# Side-chain swaps in a minibinder against a DUF3224 protein

A phenylalanine on a β-strand marks this site on a DUF3224 domain-containing protein from Micromonosporaceae. A 65-residue minibinder pairs a loop with that strand and lays its third helix across the neighbouring strands.

Target sequence: MTERATGTFTTAFEPLTSDDETIGRMRVRKTISGDLTGSGVAEMMSVGTAVEGSAGYVAIDRITGTLGGRQGSFVLQHFGLMARGQGTLTVSVVPDSGTGELTGLTGFFDIVNENGVHTYTFDYELS

Starting binder: DEVAELEELLEEAEELGIEVELEFEDADDRSERIRRAIEERPDMYRALIRMLRILIELFRMMRRR

Predicted complex (target, then binder):
């Protein structure tokens, strides 16, 4: 049975150094509100190219908090590609990363940014 | 001009709700602090400028999803 959580989050990006300076690295801190309430810390890597609007990023993002009244933690994996200004983003729960009351969590995040506000929709299952 | 570009990108990021943590000293002229930071670590700040462009495009892409 798929359930849906919605809410907002804020982000703070901390630039990190990289041995290959063409690869961008950042630590991302999130404060999450709504049906999922808690915090997240992510490690992000990205690269741009010689073509404007063509780039890629990946991230591993550990979330700790309460989801629909259930306490625990879980890990999200981000995979994003942009091709000349158009792109796709997949944000999914790493299998078996859930802890506590979130053991067995699976699901996908969808993110919308409007006027500086970050809104998420998290479609998930517990099995 | 890298100083002007970084300042513009930081303002654009702020408008998109992207907070970037940079340790500029509390000086009366932020542009001069940015200029010095770039002069001390030019490759790092070029990478930051590239990263900010990516973040800004990514956050704009998500406006319609």
């Amino acid at each position: 049975m798929t359930e849906r959580a919605t809410g907002t989050f804020t982000t703070a990006f901390e630039p990190l150094t990289s041995d290959d300076e063409t690869i961008g690295r950042m630590r991302v801190r999130k404060t999450i509100s709504g049906d999922l309430t808690g915090s997240g810390v992510a490690e992000m890597m990205s690269v741009g190219t010689a073509v404007e609007g063509s780039a890629g990023y990946v991230a591993i993002d550990r979330i700790t908090g309460t989801l629909g009244g259930r306490q625990g933690s879980f890990v999200l994996q981000h995979f994003g590609l942009m091709a000349r200004g158009q792109g796709t983003l997949t944000v999914s729960v790493v299998p078996d990363s859930g802890t506590g009351e979130l053991t067995g969590l699976t699901g996908f995040f969808d993110i919308v940014n409007e006027n500086g506000v970050h809104t998420y929709t998290f479609d998930y299952e517990l099995s | 001009d890298e100083v002007a570009e970084l300042e513009e990108l930081l303002e654009e990021a702020e408008e998109l709700g992207i907070e970037v943590e940079l340790e500029f000293e509390d000086a009366d002229d932020r542009s001069e602090r940015i200029r010095r930071a770039i002069e001390e670590r030019p490759d790092m700040y070029r990478a930051l400028i590239r990263m900010l462009r990516i973040l800004i495009e990514l956050f704009r892409m998500m406006r319609r999803r």

All structures and effects are computed, not measured, and come from comparing predicted interfaces. Each trial is judged against the template, the best design so far. Swaps always refer to the binder.

## Glu57→Tyr

Glu57→Tyr, in helix 3, leaves predicted affinity about the same. The glutamate touches target Met82 but lies near the like-charged target Glu52. Tyrosine removes that pairing and contacts target Gly53, Met82 and Gly85, with no evident benefit. The template stands.

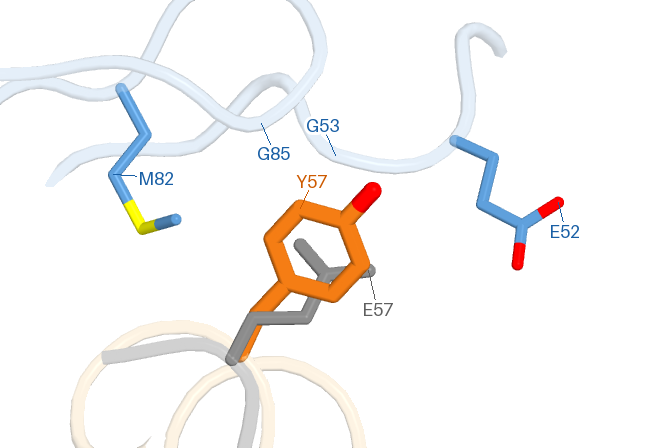
Glu57→Tyr beside target Glu52, Gly53, Met82 and Gly85, with the old side chain gray, the new one orange and target residues blue. These views use one predicted model apiece and draw its polar contacts as dashes; only those that persist from model to model count as bonds in the text.

## Gly17→Leu and Ala47→His

Gly17→Leu with Ala47→His is expected to reduce affinity sharply. In the template, loop residue Gly17 makes a backbone hydrogen bond to target His118, while Ala47 of helix 3 grazes target Glu21. The variant cannot be placed reliably on the target, so either larger side chain could be responsible.

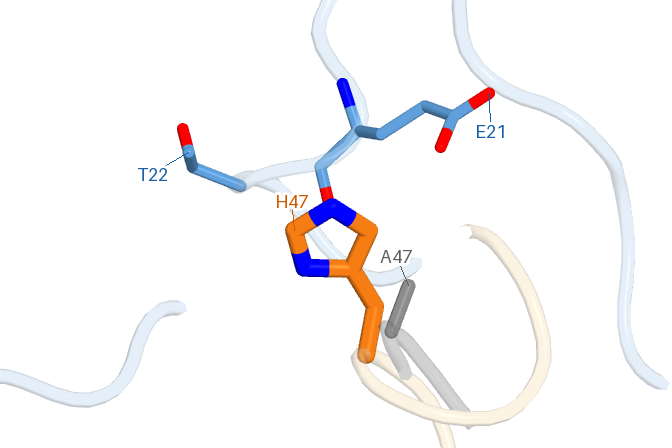
Ala47→His near target Glu21 and Thr22, with the variant laid onto the template's pose.

## Gly17→Leu and Leu58→Glu

With Gly17→Leu and Leu58→Glu, the design is predicted to bind far more weakly. Again no dependable binding position emerges. The recurring Leu17 is a suspect, but replacing helix 3's Leu58, which rests on target Tyr57, with a charged group could also be costly. Neither pair is kept.

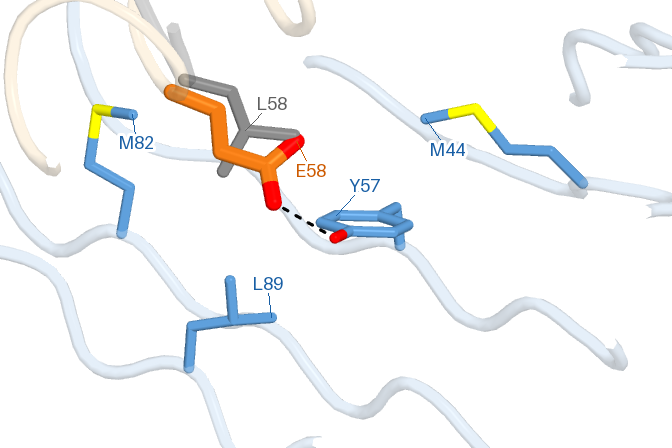
Leu58→Glu among target Met44, Tyr57, Met82 and Leu89.

## Leu22→Ser and Leu48→Ala

Combining Leu22→Ser and Leu48→Ala is predicted to impair binding. Loop residue Leu22 brushes target Pro15, and Leu48 of helix 3 lies against it. Ala48 keeps that contact, Ser22 has no lasting one, and binder Met44 reaches target Thr17. Thinner nonpolar cover over the proline may explain the loss, and both leucines stay.

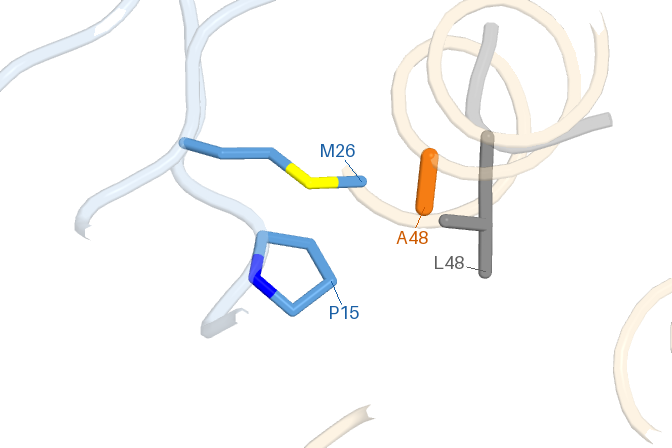
Leu48→Ala beside target Pro15 and Met26.

## Glu15→Ile

Glu15→Ile has little effect on predicted affinity and is not adopted. Both side chains only skim target Asn115 and Gly116 from helix 1, probably too distantly for their chemistry to matter.

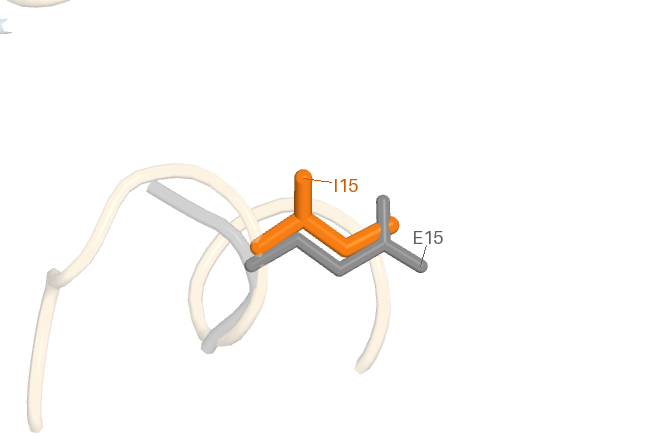
Glu15→Ile, with no target residue close enough to be drawn.

## Glu19→Ser

After Glu19→Ser, the design is predicted to bind about as tightly as before. This loop position loses contact with target Ala12 but retains its main-chain hydrogen bond to target Phe13, suggesting that the backbone is what counts. Glu19 remains.

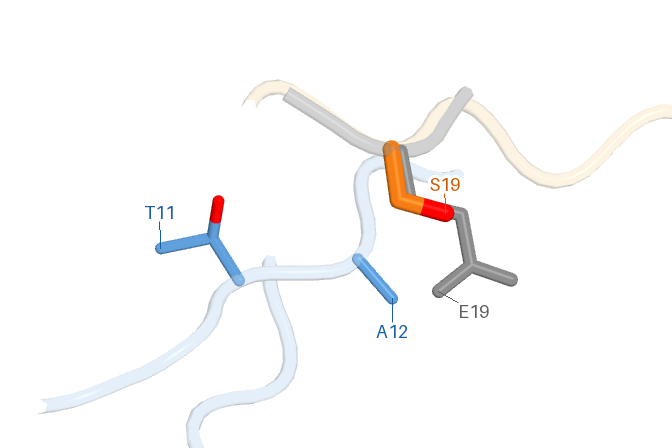
Glu19→Ser next to target Thr11 and Ala12.

## Asp43→Asn

Asp43→Asn is expected to leave affinity essentially unchanged. In helix 3, the aspartate lies against target Glu21, another acid, whereas the neutral amide hardly reaches it. Any repulsion at this edge seems minor, and Asp43 stays.

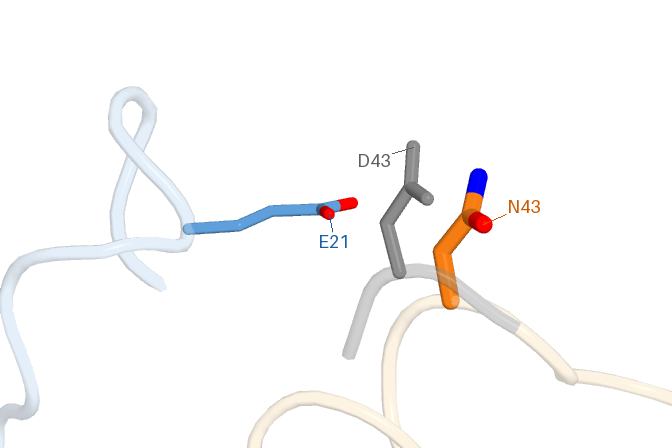
Asp43→Asn near target Glu21.

## Leu58→Phe

Leu58→Phe is expected to enhance affinity. Leucine contacts only target Tyr57, while phenylalanine also meets target Ala55, Gly56, Gly80, Leu81 and Met82. The two glycines, lacking side chains, plausibly leave a hollow that a flat ring fills better. Binder Met61 also gains target Thr88, and binder Glu57 moves clear of target Glu52. This design becomes the template.

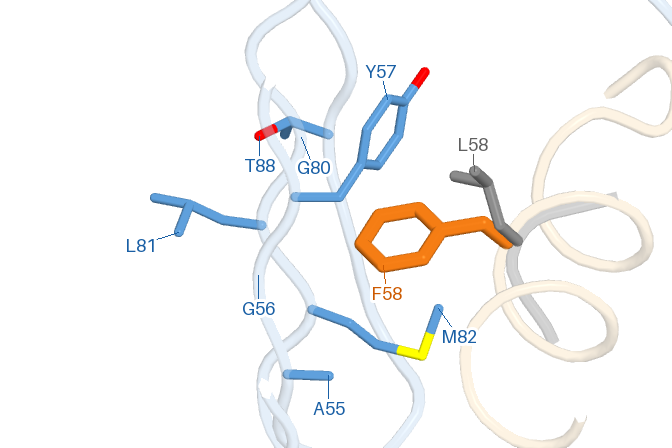
Leu58→Phe among target Ala55, Gly56, Tyr57, Gly80, Leu81 and Met82.

## Gly17→His

Gly17→His is predicted to weaken binding. Histidine preserves the backbone bond to target His118 and adds contact with target Gly116, while binder Met61 loses target Thr88. Taken with the leucine variants, this suggests that the loop needs glycine's small size or backbone freedom. Gly17 is retained.

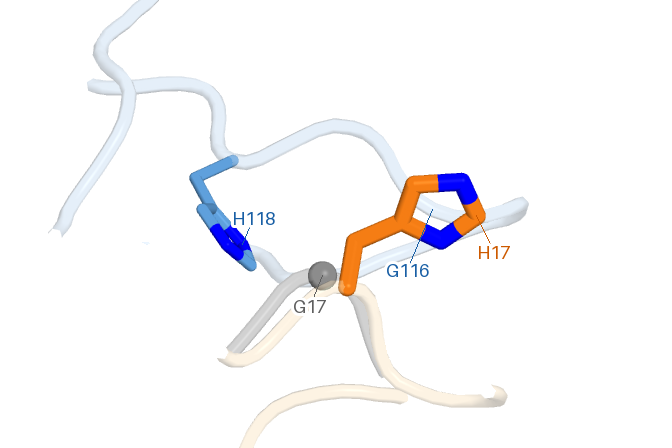
Gly17→His beside target Gly116 and His118.

## Glu25→Pro and Ile54→Val

Together, Glu25→Pro and Ile54→Val are predicted to improve binding. Loop position 25 has no persistent target contact before or after. In helix 3, Ile54 touches target Ser46, Val47, Gly48 and Ala55, and valine keeps mainly Ala55.

Elsewhere, binder Glu21 and Arg65 form salt bridges with target Arg29 and Asp110, respectively, and binder Arg63 reaches target Asn113. Binder Phe59 and Met62 lose their packing on target Asn113 and Leu89. Proline may stiffen the loop, or valine may let the helix settle, but their effects cannot be separated. Both enter the template.

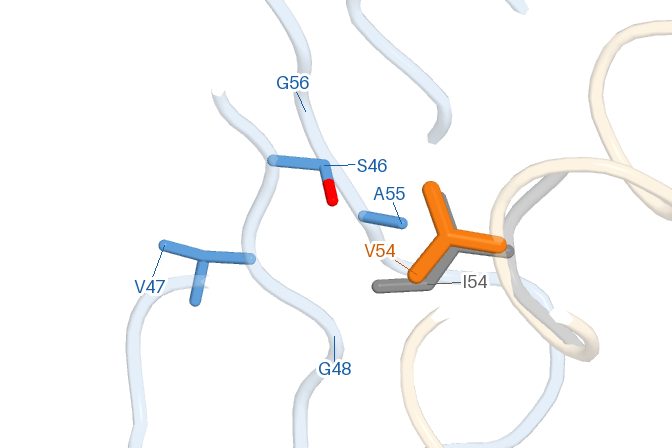
Ile54→Val facing target Ser46, Val47, Gly48 and Ala55.

## Glu57→Tyr and Arg63→Glu

The design carrying Glu57→Tyr and Arg63→Glu is predicted to bind more tightly. In this template, binder Glu57 again lies near target Glu52. Tyrosine instead lies against target Glu52, Gly53, Ala55 and Met82 and hydrogen-bonds to the Gly53 backbone. Just beyond the helix, Glu63 touches target Asn113 as arginine did, while binder Arg65 loses target Asp110 and Val112.

The new hydrogen bond is an attractive explanation, but tyrosine alone was neutral in the starting design, so Glu63 or the altered template may matter too. Both swaps are carried forward.

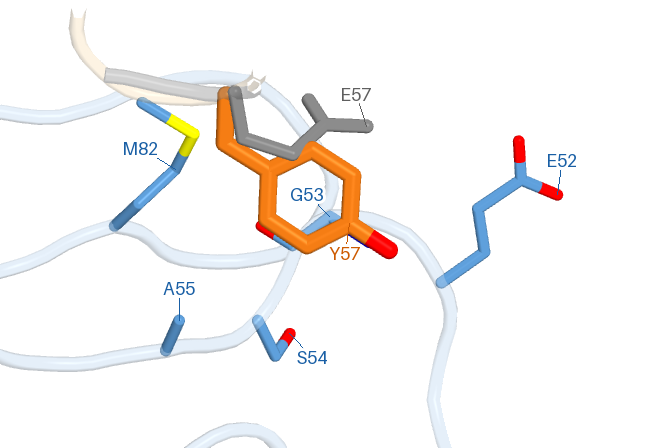
Glu57→Tyr beside target Glu52, Gly53, Ala55 and Met82.

## Val54→Trp

Val54→Trp is expected to reduce affinity greatly. Valine here touches target Ser46 and Ala55; tryptophan adds target Met44 and Tyr57 and a hydrogen bond to Ser46. Several other contacts appear, but binder Leu55 loses target Met44 and binder Tyr57 loses its bond to target Gly53. The bulky ring probably displaces neighbours that already fit well. Val54 stays.

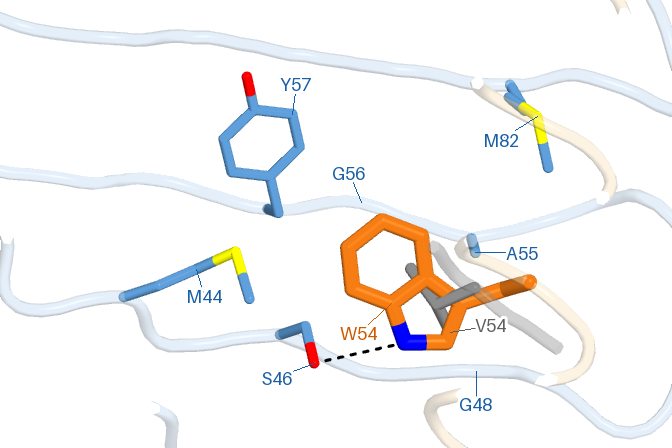
Val54→Trp against target Met44, Ser46, Ala55 and Tyr57.

## Met44→Phe

Met44→Phe, in helix 3, is predicted to improve binding. The template's methionine makes no consistent contact, whereas phenylalanine rests on target Pro15 and Thr17, and binder Leu22 also closes on Pro15. Aromatic rings pair well with proline, which may account for the gain. Phe44 joins the template.

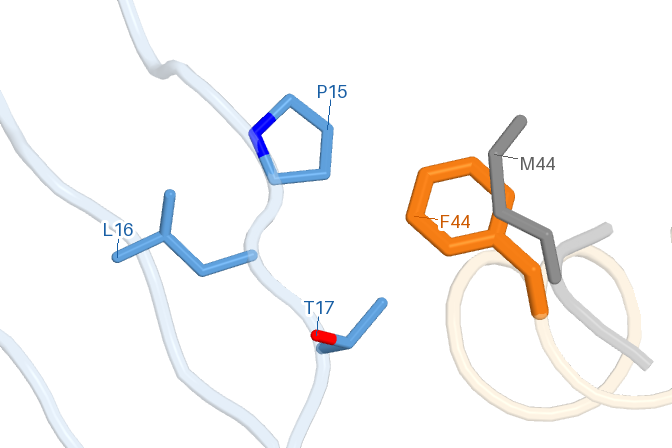
Met44→Phe beside target Pro15, Leu16 and Thr17.

## Val20→Ile and Glu21→Val

Predicted affinity holds steady with Val20→Ile and Glu21→Val, both in the strand-pairing loop. Ile20 touches target Pro15 as valine did. Val21 keeps the backbone bond to target Phe13, shedding both the salt bridge to target Arg29 and the like-charge pairing with target Glu14. These changes may cancel. The template is unchanged.

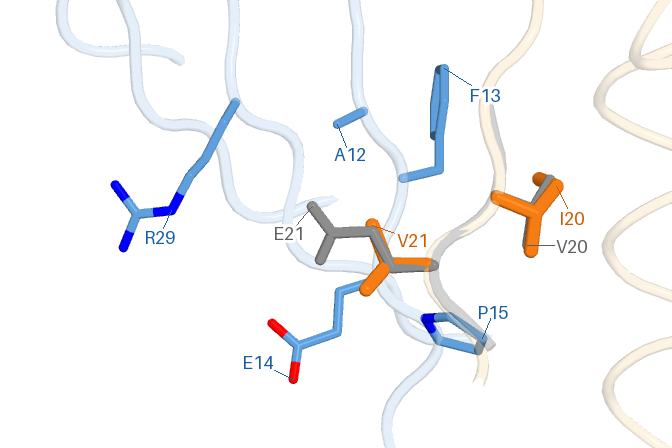
Val20→Ile and Glu21→Val along target Ala12, Phe13, Glu14, Pro15 and Arg29.

## Glu19→Leu and Val20→Trp

Glu19→Leu with Val20→Trp is predicted to impair binding severely and is set aside. Leu19 keeps the backbone bond to target Phe13 but loses target Ala12, as the tolerated serine did. Trp20 spreads from target Pro15 onto Phe13 and Met26, while binder Phe44 loses target Thr17. Crowding by tryptophan is the likelier cause, though it is not tested alone.

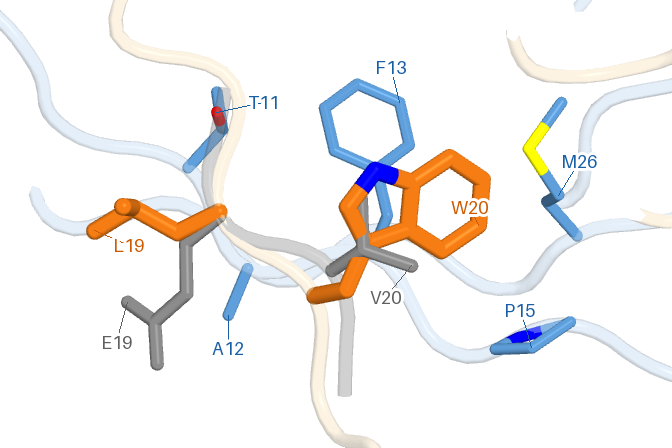
Glu19→Leu and Val20→Trp near target Ala12, Phe13, Pro15 and Met26.

## Leu55→Ile

Leu55→Ile is expected to neither enhance nor reduce affinity. From helix 3, both isomers contact target Phe13, Met26 and Met44, so this greasy patch appears indifferent to their branching. Leu55 is kept.

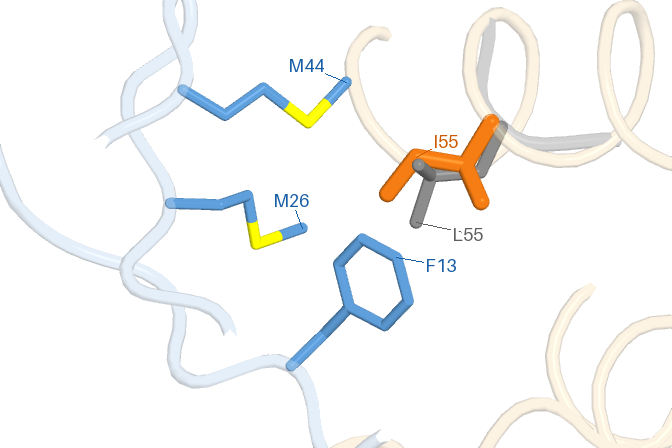
Leu55→Ile against target Phe13, Met26 and Met44.

## Glu21→Val

On its own, Glu21→Val leaves predicted binding much as it was. Valine gives up target Ala12 and both charge interactions, but still touches target Phe13 and Glu14 and keeps the backbone bond. The salt bridge to target Arg29 thus seems to offer little net benefit. Glu21 stays.

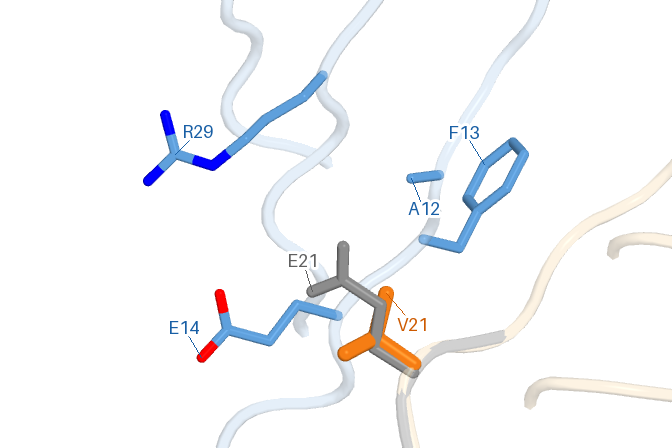
Glu21→Val beside target Ala12, Phe13, Glu14 and Arg29.

## The resulting design

The best design carries Glu25→Pro, Met44→Phe, Ile54→Val, Glu57→Tyr, Leu58→Phe and Arg63→Glu. It is predicted to bind far more tightly than the starting binder, with a confidently modelled interface.

Final binder: DEVAELEELLEEAEELGIEVELEFPDADDRSERIRRAIEERPDFYRALIRMLRVLIYFFRMMERR

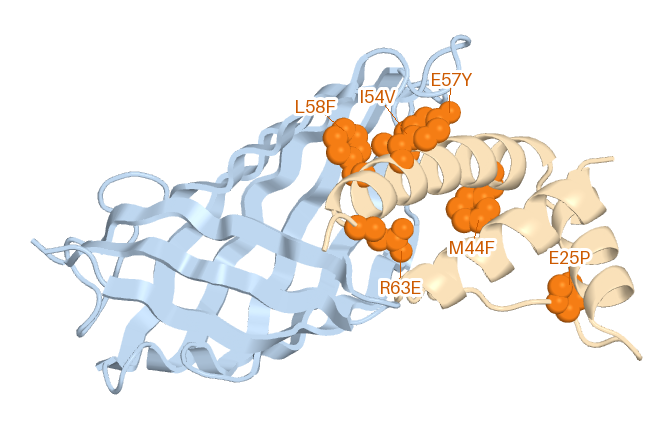
The final complex, with the target pale blue, the binder pale orange and side chains that differ from the start as orange spheres.

## What the target asks of a binder

The predictions favor a backbone-bonded framework with fitted nonpolar packing. Binder positions 19 and 21 pair with target Phe13 and tolerate some side-chain change. Binder Leu16 and Gly17 bond to target His118, and Met62 to target Asn113.

Phenylalanine has the clearest support, at binder position 58 against target Tyr57 and Gly80, and at 44 over target Pro15. Leucines at 22 and 48 complete the cover of that proline. Valine or isoleucine suits positions 20 and 54, and leucine or isoleucine suits 55. Pro25, Val54, Tyr57 and Glu63 are supported only as members of their pairs.

The predictions disfavor replacing Gly17 with larger residues, placing tryptophan at 54 or probably at 20, and shrinking both leucines around target Pro15. Removing peripheral like charges achieves little alone, and extra contacts seem to help only when the surrounding fit survives.